Biochemist: The target is a DUF218 domain-containing protein, with this sequence: MLLDPETLRLSQLIWDYHHVNHLLSPADCILALGSHDTRVAERAAELFLEGFAPLLIFSGGLGRLTDDLWDEPEADKFARIARDLGVPADKILTENRSTNTGENIALTYALLQQHQIPVKRLILVQKPYMERRTFATFMKQWPGEPVEISVTSPQISFADYPNHEISQEMVINIMLGDLQRIRLYPPKGFQIYQDIPEEVWSAYEQLVRKGFTSHLMPEN

The starting minibinder is: SPYEAARAVVEEILGQFQERFGLSDEAVAELRAKVEKGEDTRGLMFEKARGQGYSPERIEKAVESYEEKLAILADLMVAQLEAAQ

The two are predicted to dock like this:
Amino acid sequence: MLLDPETLRLSQLIWDYHHVNHLLSPADCILALGSHDTRVAERAAELFLEGFAPLLIFSGGLGRLTDDLWDEPEADKFARIARDLGVPADKILTENRSTNTGENIALTYALLQQHQIPVKRLILVQKPYMERRTFATFMKQWPGEPVEISVTSPQISFADYPNHEISQEMVINIMLGDLQRIRLYPPKGFQIYQDIPEEVWSAYEQLVRKGFTSHLMPEN
Amino acid sequence: SPYEAARAVVEEILGQFQERFGLSDEAVAELRAKVEKGEDTRGLMFEKARGQGYSPERIEKAVESYEEKLAILADLMVAQLEAAQ
Repeated sequence: MLLDPETLRLSQLIWDYHHVNHLLSPADCILALGSHDTRVAERAAELFLEGFAPLLIFSGGLGRLTDDLWDEPEADKFARIARDLGVPADKILTENRSTNTGENIALTYALLQQHQIPVKRLILVQKPYMERRTFATFMKQWPGEPVEISVTSPQISFADYPNHEISQEMVINIMLGDLQRIRLYPPKGFQIYQDIPEEVWSAYEQLVRKGFTSHLMPEN
Repeated sequence: SPYEAARAVVEEILGQFQERFGLSDEAVAELRAKVEKGEDTRGLMFEKARGQGYSPERIEKAVESYEEKLAILADLMVAQLEAAQ
């Protein structure tokens, strides 16, 4: 489905806002969060092979499926991809039971404690349009001693990101839902507060008026 | 704190289990107590999930999934209490 130029322009503003643009430096671990987008696994493996951390962790369990269908855990799939790209198996840990971000955090932390792995610096790898949400959630909810968190993603443009599994229209809907949550979640304690520039919020409102509402929360 | 973070996730998991299988608040409280003690919850979860129309095989698979997460978090919670002594 072709989108008109103004929709694409407004959406590009939202896409850019979702990127945190962190500078990366060597860390204790790389943690890649599971999804259907295997490019996340490739990015995480690339960073490991470039020497950004001595340990690569994948976190993510089964996605929601019908009771009659099962898929392999996202972390297990990502770990296989990393091994195929040359990451040594003994440098990979998997947390393959989580089904949401809170579980990702708590179960990964428990895994690190079980293995007696201290973490002061952490690189997170996530889908491009989820960098800011991931940063805000982990900064708020990571337990224990303070940790430095940097976030990155597959380095893919908004124009090139859609594929056979996700349309550009769907990416726009997800980005708007995530932006709405950047406003709504901090008072609930789920994320740290993050400023939303006036032009980004205006773009959000215009896209909502155009009908991109499938991932919005009801207002209370 | 790591204890509070783990406890919050345990409550969420027990809430999901409660909603899916229609458990009473009393059943959830009994499960919570076992988790906090680091005790195996598999048998009690299966017992409380019966009667919702699911097959025993589906109940057992679901219980296994929930229990695996609860066991990991319980170990973290117990370890945090021991470290505080």

Structural biologist: All structures and outcomes here are computed rather than measured, with each effect judged by comparing predicted interfaces.

Biochemist: What does K69R do, in the binder's fourth helix?

Structural biologist: It is expected to hurt. Arginine keeps the positive charge, but neither this variant nor the starting design is placed reliably on the target, so contacts cannot explain the difference.

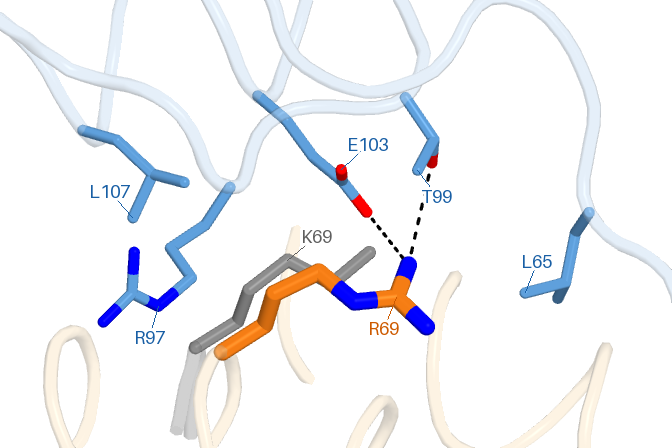
K69R near target R97, T99, E103 and L107, with the old side chain gray, the new one orange and target residues blue. Throughout, dashed lines are the polar contacts of just the one model drawn; some don't hold up in repeat predictions, and the text doesn't count them.

Biochemist: And L73W, on the same helix?

Structural biologist: That replacement is predicted to be damaging. Tryptophan is much bulkier than leucine, though without a dependable binding arrangement I cannot say whether size is responsible.

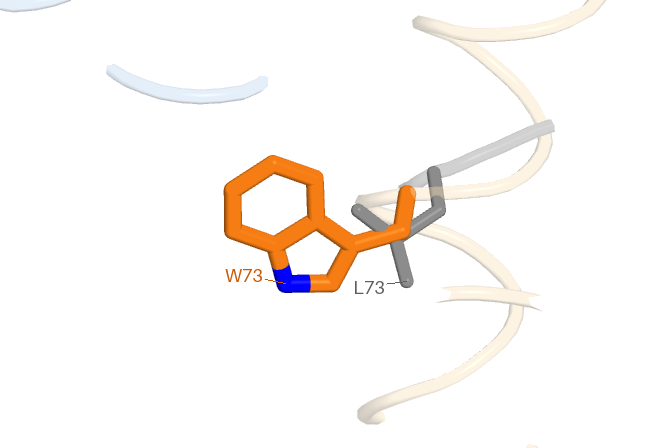
L73W, with the old binder laid onto the new pose and no target residue close enough to draw.

Biochemist: What about Q16F, in the first helix?

Structural biologist: It too is expected to hurt. A polar amide becomes an aromatic ring, and the binder's placement stays uncertain. The starting design remains the parent sequence.

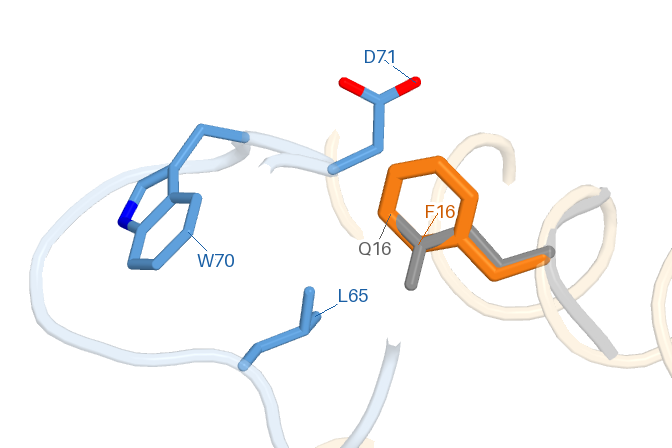
Q16F near target L65, W70 and D71, with the old binder laid onto the new pose.

Biochemist: How does R20E/A62L fare?

Structural biologist: The pair is predicted to be advantageous, and the binder now takes a defined position. In its first helix, E20 forms a salt bridge with target R64, which the original arginine might repel. In its fourth, L62 grazes target R64 and W70, offering more nonpolar surface than alanine. Either could be responsible, and both enter the parent sequence.

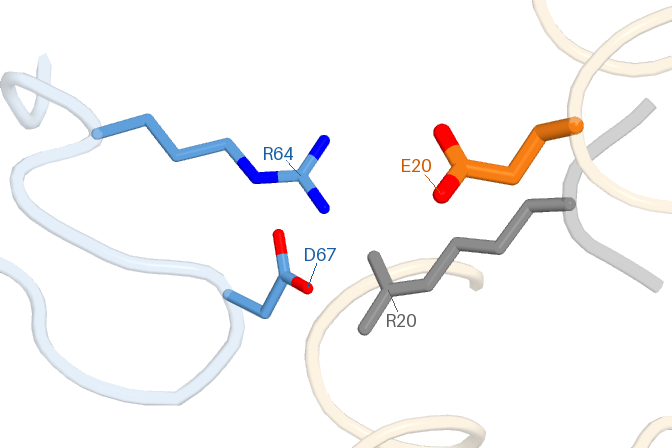
R20E beside target R64 and D67.

Biochemist: From that parent, what happens with S1I/I72Y?

Structural biologist: Together they are expected to hurt badly. In the parent, binder S1 at the chain's tip brushes target P143, while I72 in the fourth helix rests against target R97 and L107. The variant has no reliable placement. Tyrosine may be too large there, but its effect cannot be separated from that of S1I.

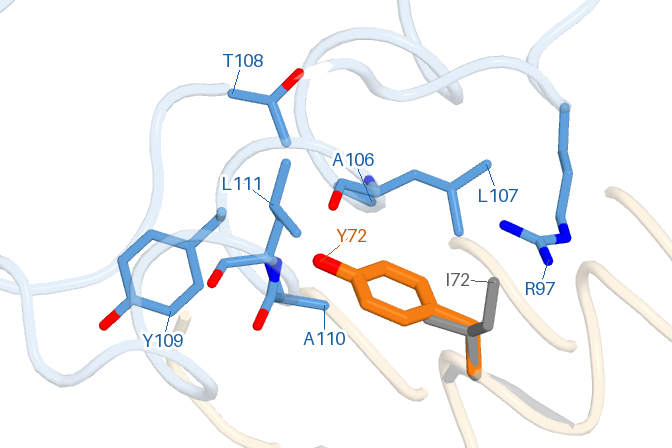
I72Y near target R97, L107 and A110, with the variant laid onto the earlier design's pose.

Biochemist: And P2L?

Structural biologist: It is predicted to be very damaging. Binder P2 opens the first helix and lies against target Y109, whereas with leucine the whole arrangement becomes uncertain. Proline's compact ring may fit that aromatic side chain in a way the more flexible leucine cannot.

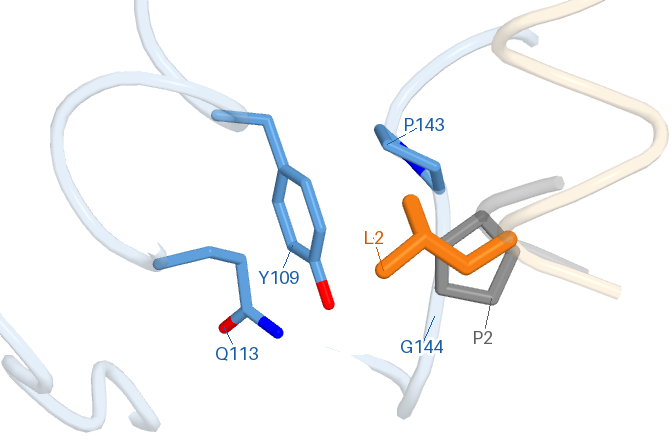
P2L with target Y109, Q113, P143 and G144.

Biochemist: What does I13K do?

Structural biologist: This one is expected to hurt considerably. Binder I13, in the first helix, makes only light contact with target E103. Lysine could in principle pair with that glutamate, yet no convincing complex emerges. Perhaps isoleucine also supports the packing of the binder's own helices.

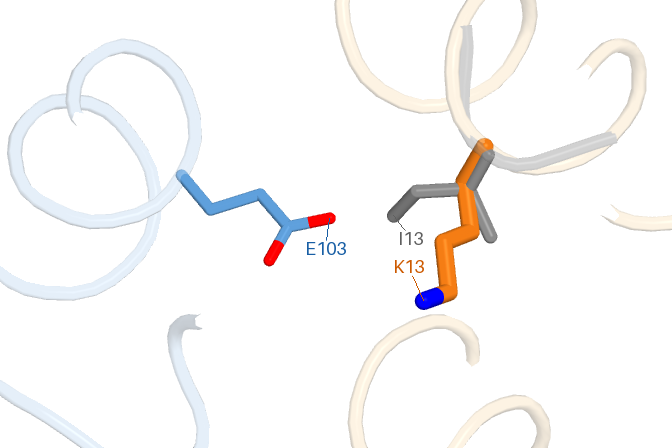
I13K beside target E103, with the variant laid onto the earlier design's pose.

Biochemist: How about I13V/F21Y?

Structural biologist: That variant is predicted to be severely damaging, and its position on the target is unresolved. Valine shortens the side chain that just reaches target E103, while tyrosine adds a hydroxyl to binder F21, a first-helix residue with no consistent target contact. Either might disturb internal packing.

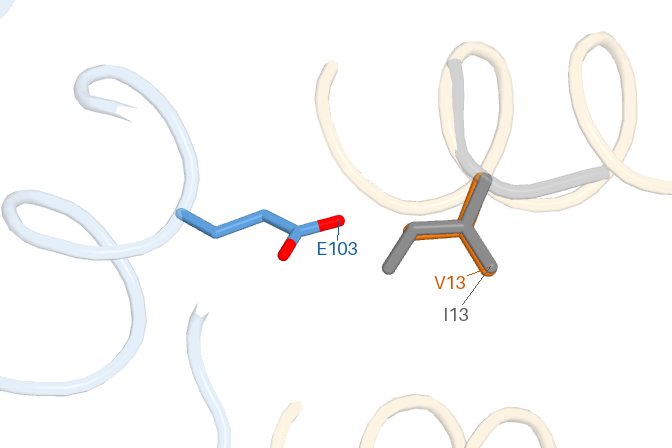
I13V beside target E103, with the variant laid onto the earlier design's pose.

Biochemist: What does K69R do in the current parent sequence?

Structural biologist: Here it is expected to help. Binder K69 already lies against target R97, E103 and L107, forming a salt bridge with E103. Arginine keeps all of that and adds packing and a hydrogen bond to target T99, plausibly through its broader guanidinium group. Its opposite effect in the starting design suggests that it pays off only once the binder is properly seated. R69 is carried forward.

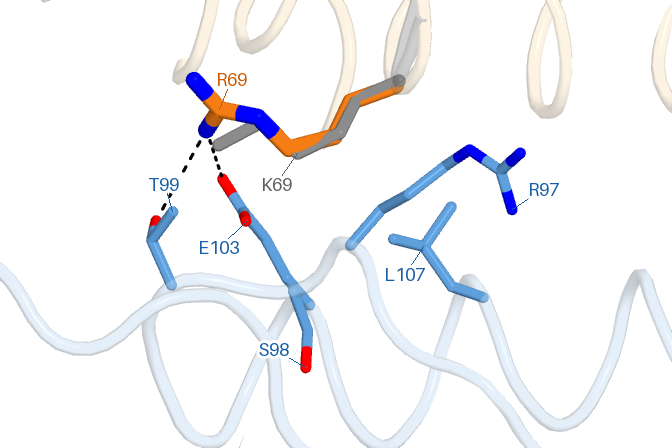
K69R among target R97, S98, T99, E103 and L107.

Biochemist: And S55R, in the loop before the fourth helix?

Structural biologist: It is predicted to be highly damaging. Neither side chain holds a lasting contact with the target, but elsewhere binder R69 loses its packing with target L107, and binder L73 with target A106. The effect seems indirect, perhaps a shift in how the helix sits.

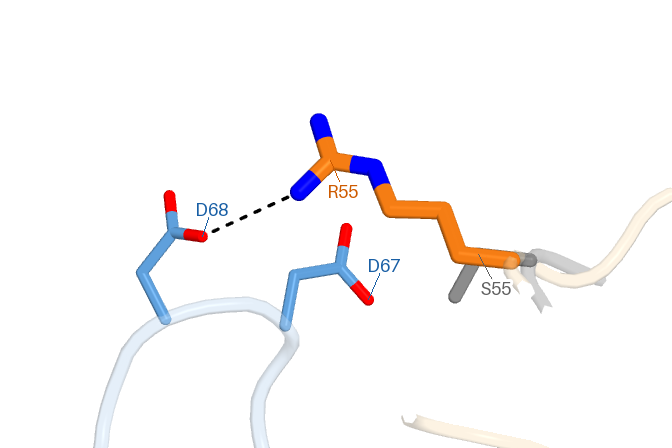
S55R near target D67 and D68.

Biochemist: What is the prediction for Q52K/L76I?

Structural biologist: The combination is expected to hurt greatly. Binder Q52 is a loop residue without a regular target partner, whereas L76, in the fourth helix, nestles against target Y109, A110 and Q113. The variant no longer docks reliably. Disturbing that patch is a plausible cause, though this pair alone cannot establish it.

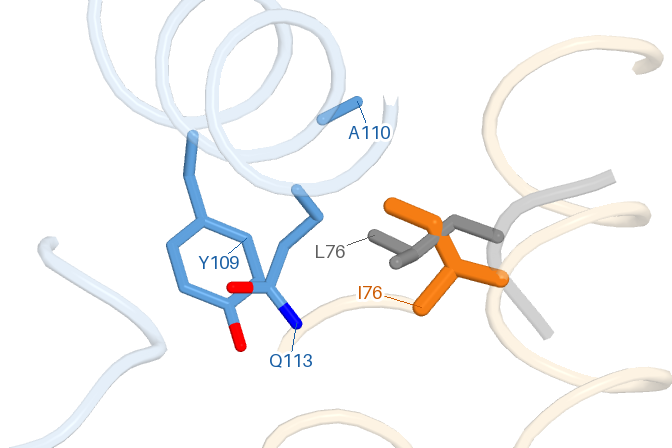
L76I with target Y109, A110 and Q113.

Biochemist: What about L73A?

Structural biologist: Alanine there is predicted to be very damaging. Binder L73 covers target A106 and L107, and trimming it leaves the placement uncertain. Alanine is probably too short to cover this hydrophobic surface. Tryptophan is also unfavorable, albeit in the starting design, so fit may matter more than bulk.

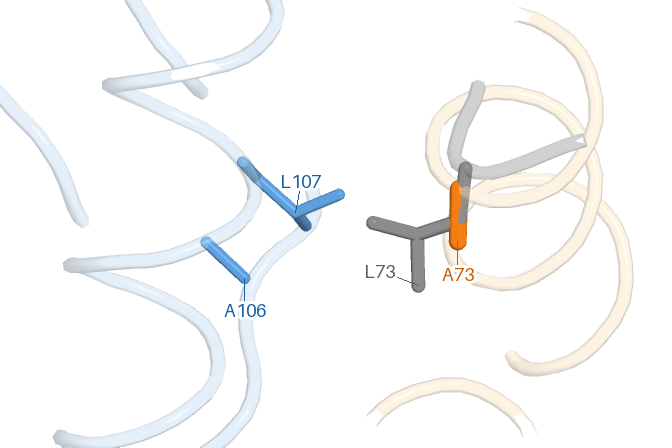
L73A near target A106 and L107, with the variant laid onto the earlier design's pose.

Biochemist: And E12Q, in the first helix?

Structural biologist: It is expected to help greatly, and it joins the parent sequence. Neither glutamate nor glutamine makes a persistent target contact, so the contacts do not explain the gain. Removing a negative charge might ease longer-range repulsion, but that is conjecture.

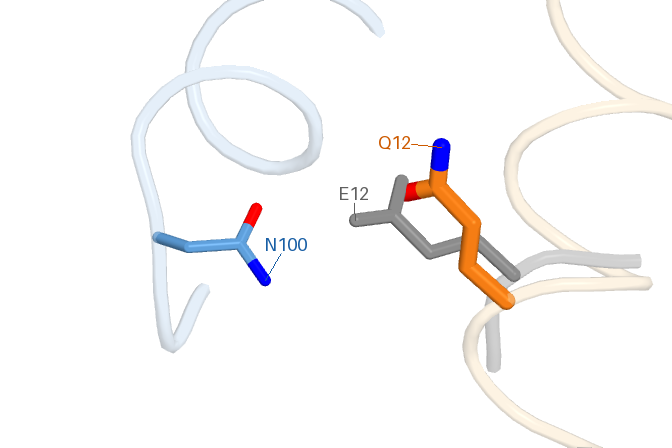
E12Q near target N100.

Biochemist: How does R58Y/E68D compare?

Structural biologist: These fourth-helix replacements are predicted to be strongly damaging together. Binder R58, although near the positive target R64, forms a salt bridge with target D68, lies against D67 and hydrogen bonds to its backbone. Tyrosine touches target D67, D68 and W70 and hydrogen bonds to R64, but gives up the salt bridge and backbone bond.

At binder position 68, the shorter aspartate keeps the packing and salt bridge with target R97. Elsewhere, binder P2 loses target G144 and binder L73 loses target A106. Either replacement might pull the interface out of alignment.

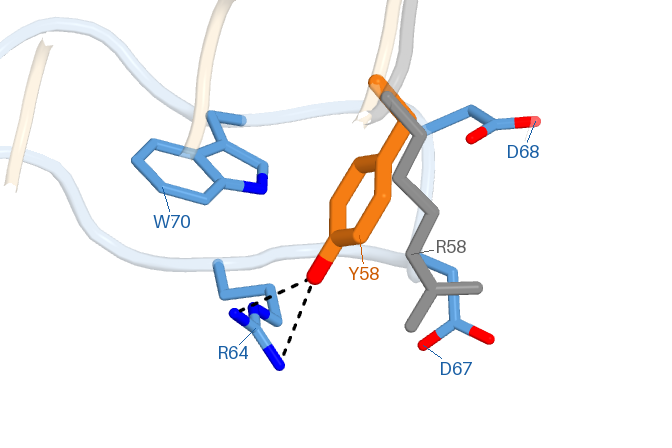
R58Y among target R64, D67, D68 and W70.

Biochemist: What happens with R69K?

Structural biologist: Returning to lysine is expected to hurt a great deal. It retains the salt bridge with target E103 and the packing against R97 and L107, but loses both the contact and the hydrogen bond with T99. That suggests charge alone is not enough here.

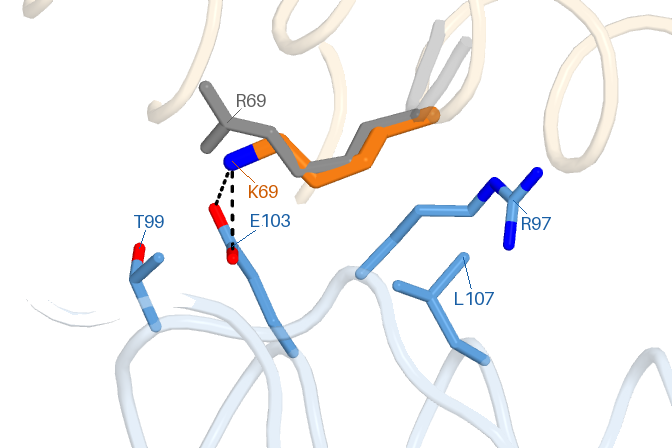
R69K with target R97, T99, E103 and L107.

Biochemist: And L76I by itself?

Structural biologist: Even alone, it is predicted to be severely damaging. Leucine's fit against target Y109, A110 and Q113 gives way to an uncertain arrangement. Isoleucine has the same size but branches nearer the backbone, so shape or helix preference probably matters. This replacement could suffice to explain the Q52K/L76I result.

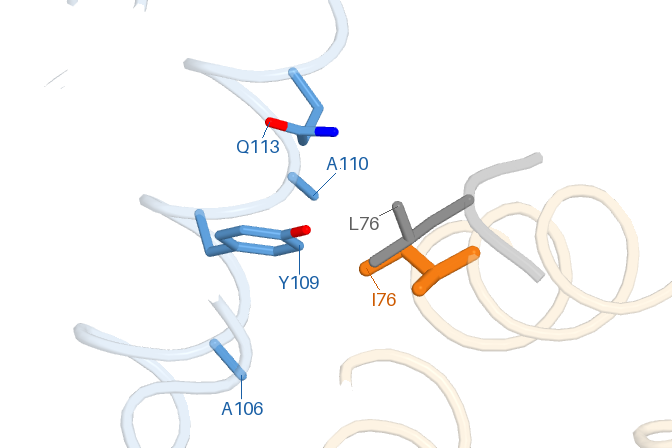
L76I beside target A106, Y109, A110 and Q113.

Biochemist: What does E68R do?

Structural biologist: It is predicted to be tolerated, with essentially no change, and the parent sequence keeps E68. The salt bridge with target R97 gives way to neighboring positive charges, but the side chains still pack together. That exposed-looking charge pair may contribute little overall.

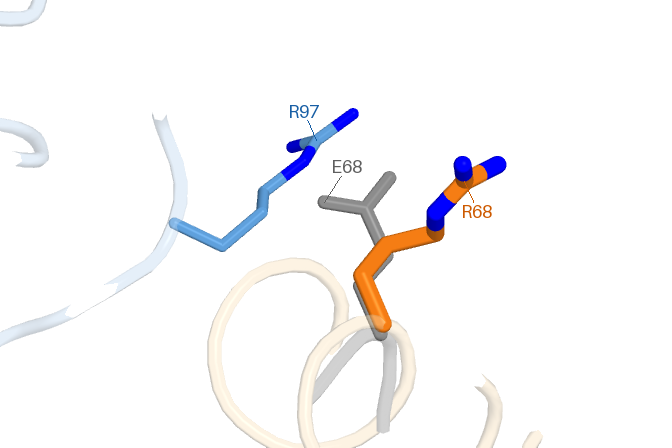
E68R beside target R97.

Biochemist: Which design comes out best overall?

Structural biologist: The one carrying E12Q/R20E/A62L/K69R, a combination predicted to be highly advantageous over the start, with a confidently modelled interface: SPYEAARAVVEQILGQFQEEFGLSDEAVAELRAKVEKGEDTRGLMFEKARGQGYSPERIEKLVESYEERLAILADLMVAQLEAAQ

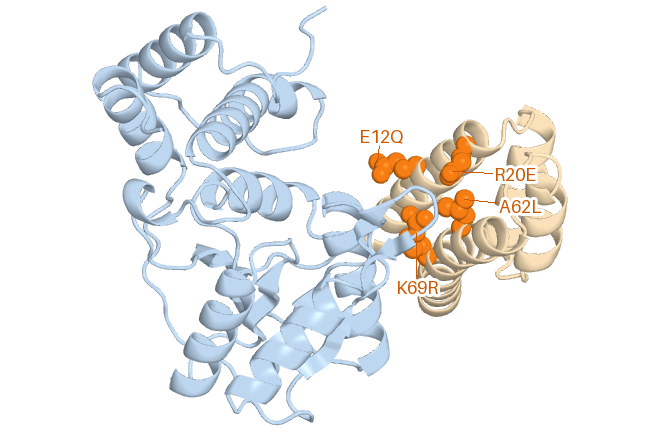
The whole final complex, with the target pale blue, the binder pale orange and side chains that differ from the start as orange spheres.

Biochemist: So what does this target want from a binder?

Structural biologist: The predictions favor a fourth helix with well-fitted aliphatic side chains: binder I72 against target R97 and L107, L73 against target A106 and L107, and L76 against target Y109, A110 and Q113. Beside them, they favor arginine at binder position 69, reaching both target E103 and T99. Earlier in that helix, binder R58 engages target D67 and D68, while binder K61 and L62 rest on target W70. Binder position 68 accepts either glutamate or arginine.

The first helix supplies nonpolar contacts: binder P2 with target Y109 and G144, A5 with target P143, V9 with target A106, and I13 with target E103. Neutral glutamine is favored over glutamate at binder position 12. Binder E20 and L62 are favored as a pair, although the E20 salt bridge is not among the best design's contacts.

The predictions argue against shrinking binder L73, moving the branch of L76, or putting leucine at position 2 or lysine at 13 or 69. They also disfavor arginine at binder loop position 55, even though it has no lasting contact with the target.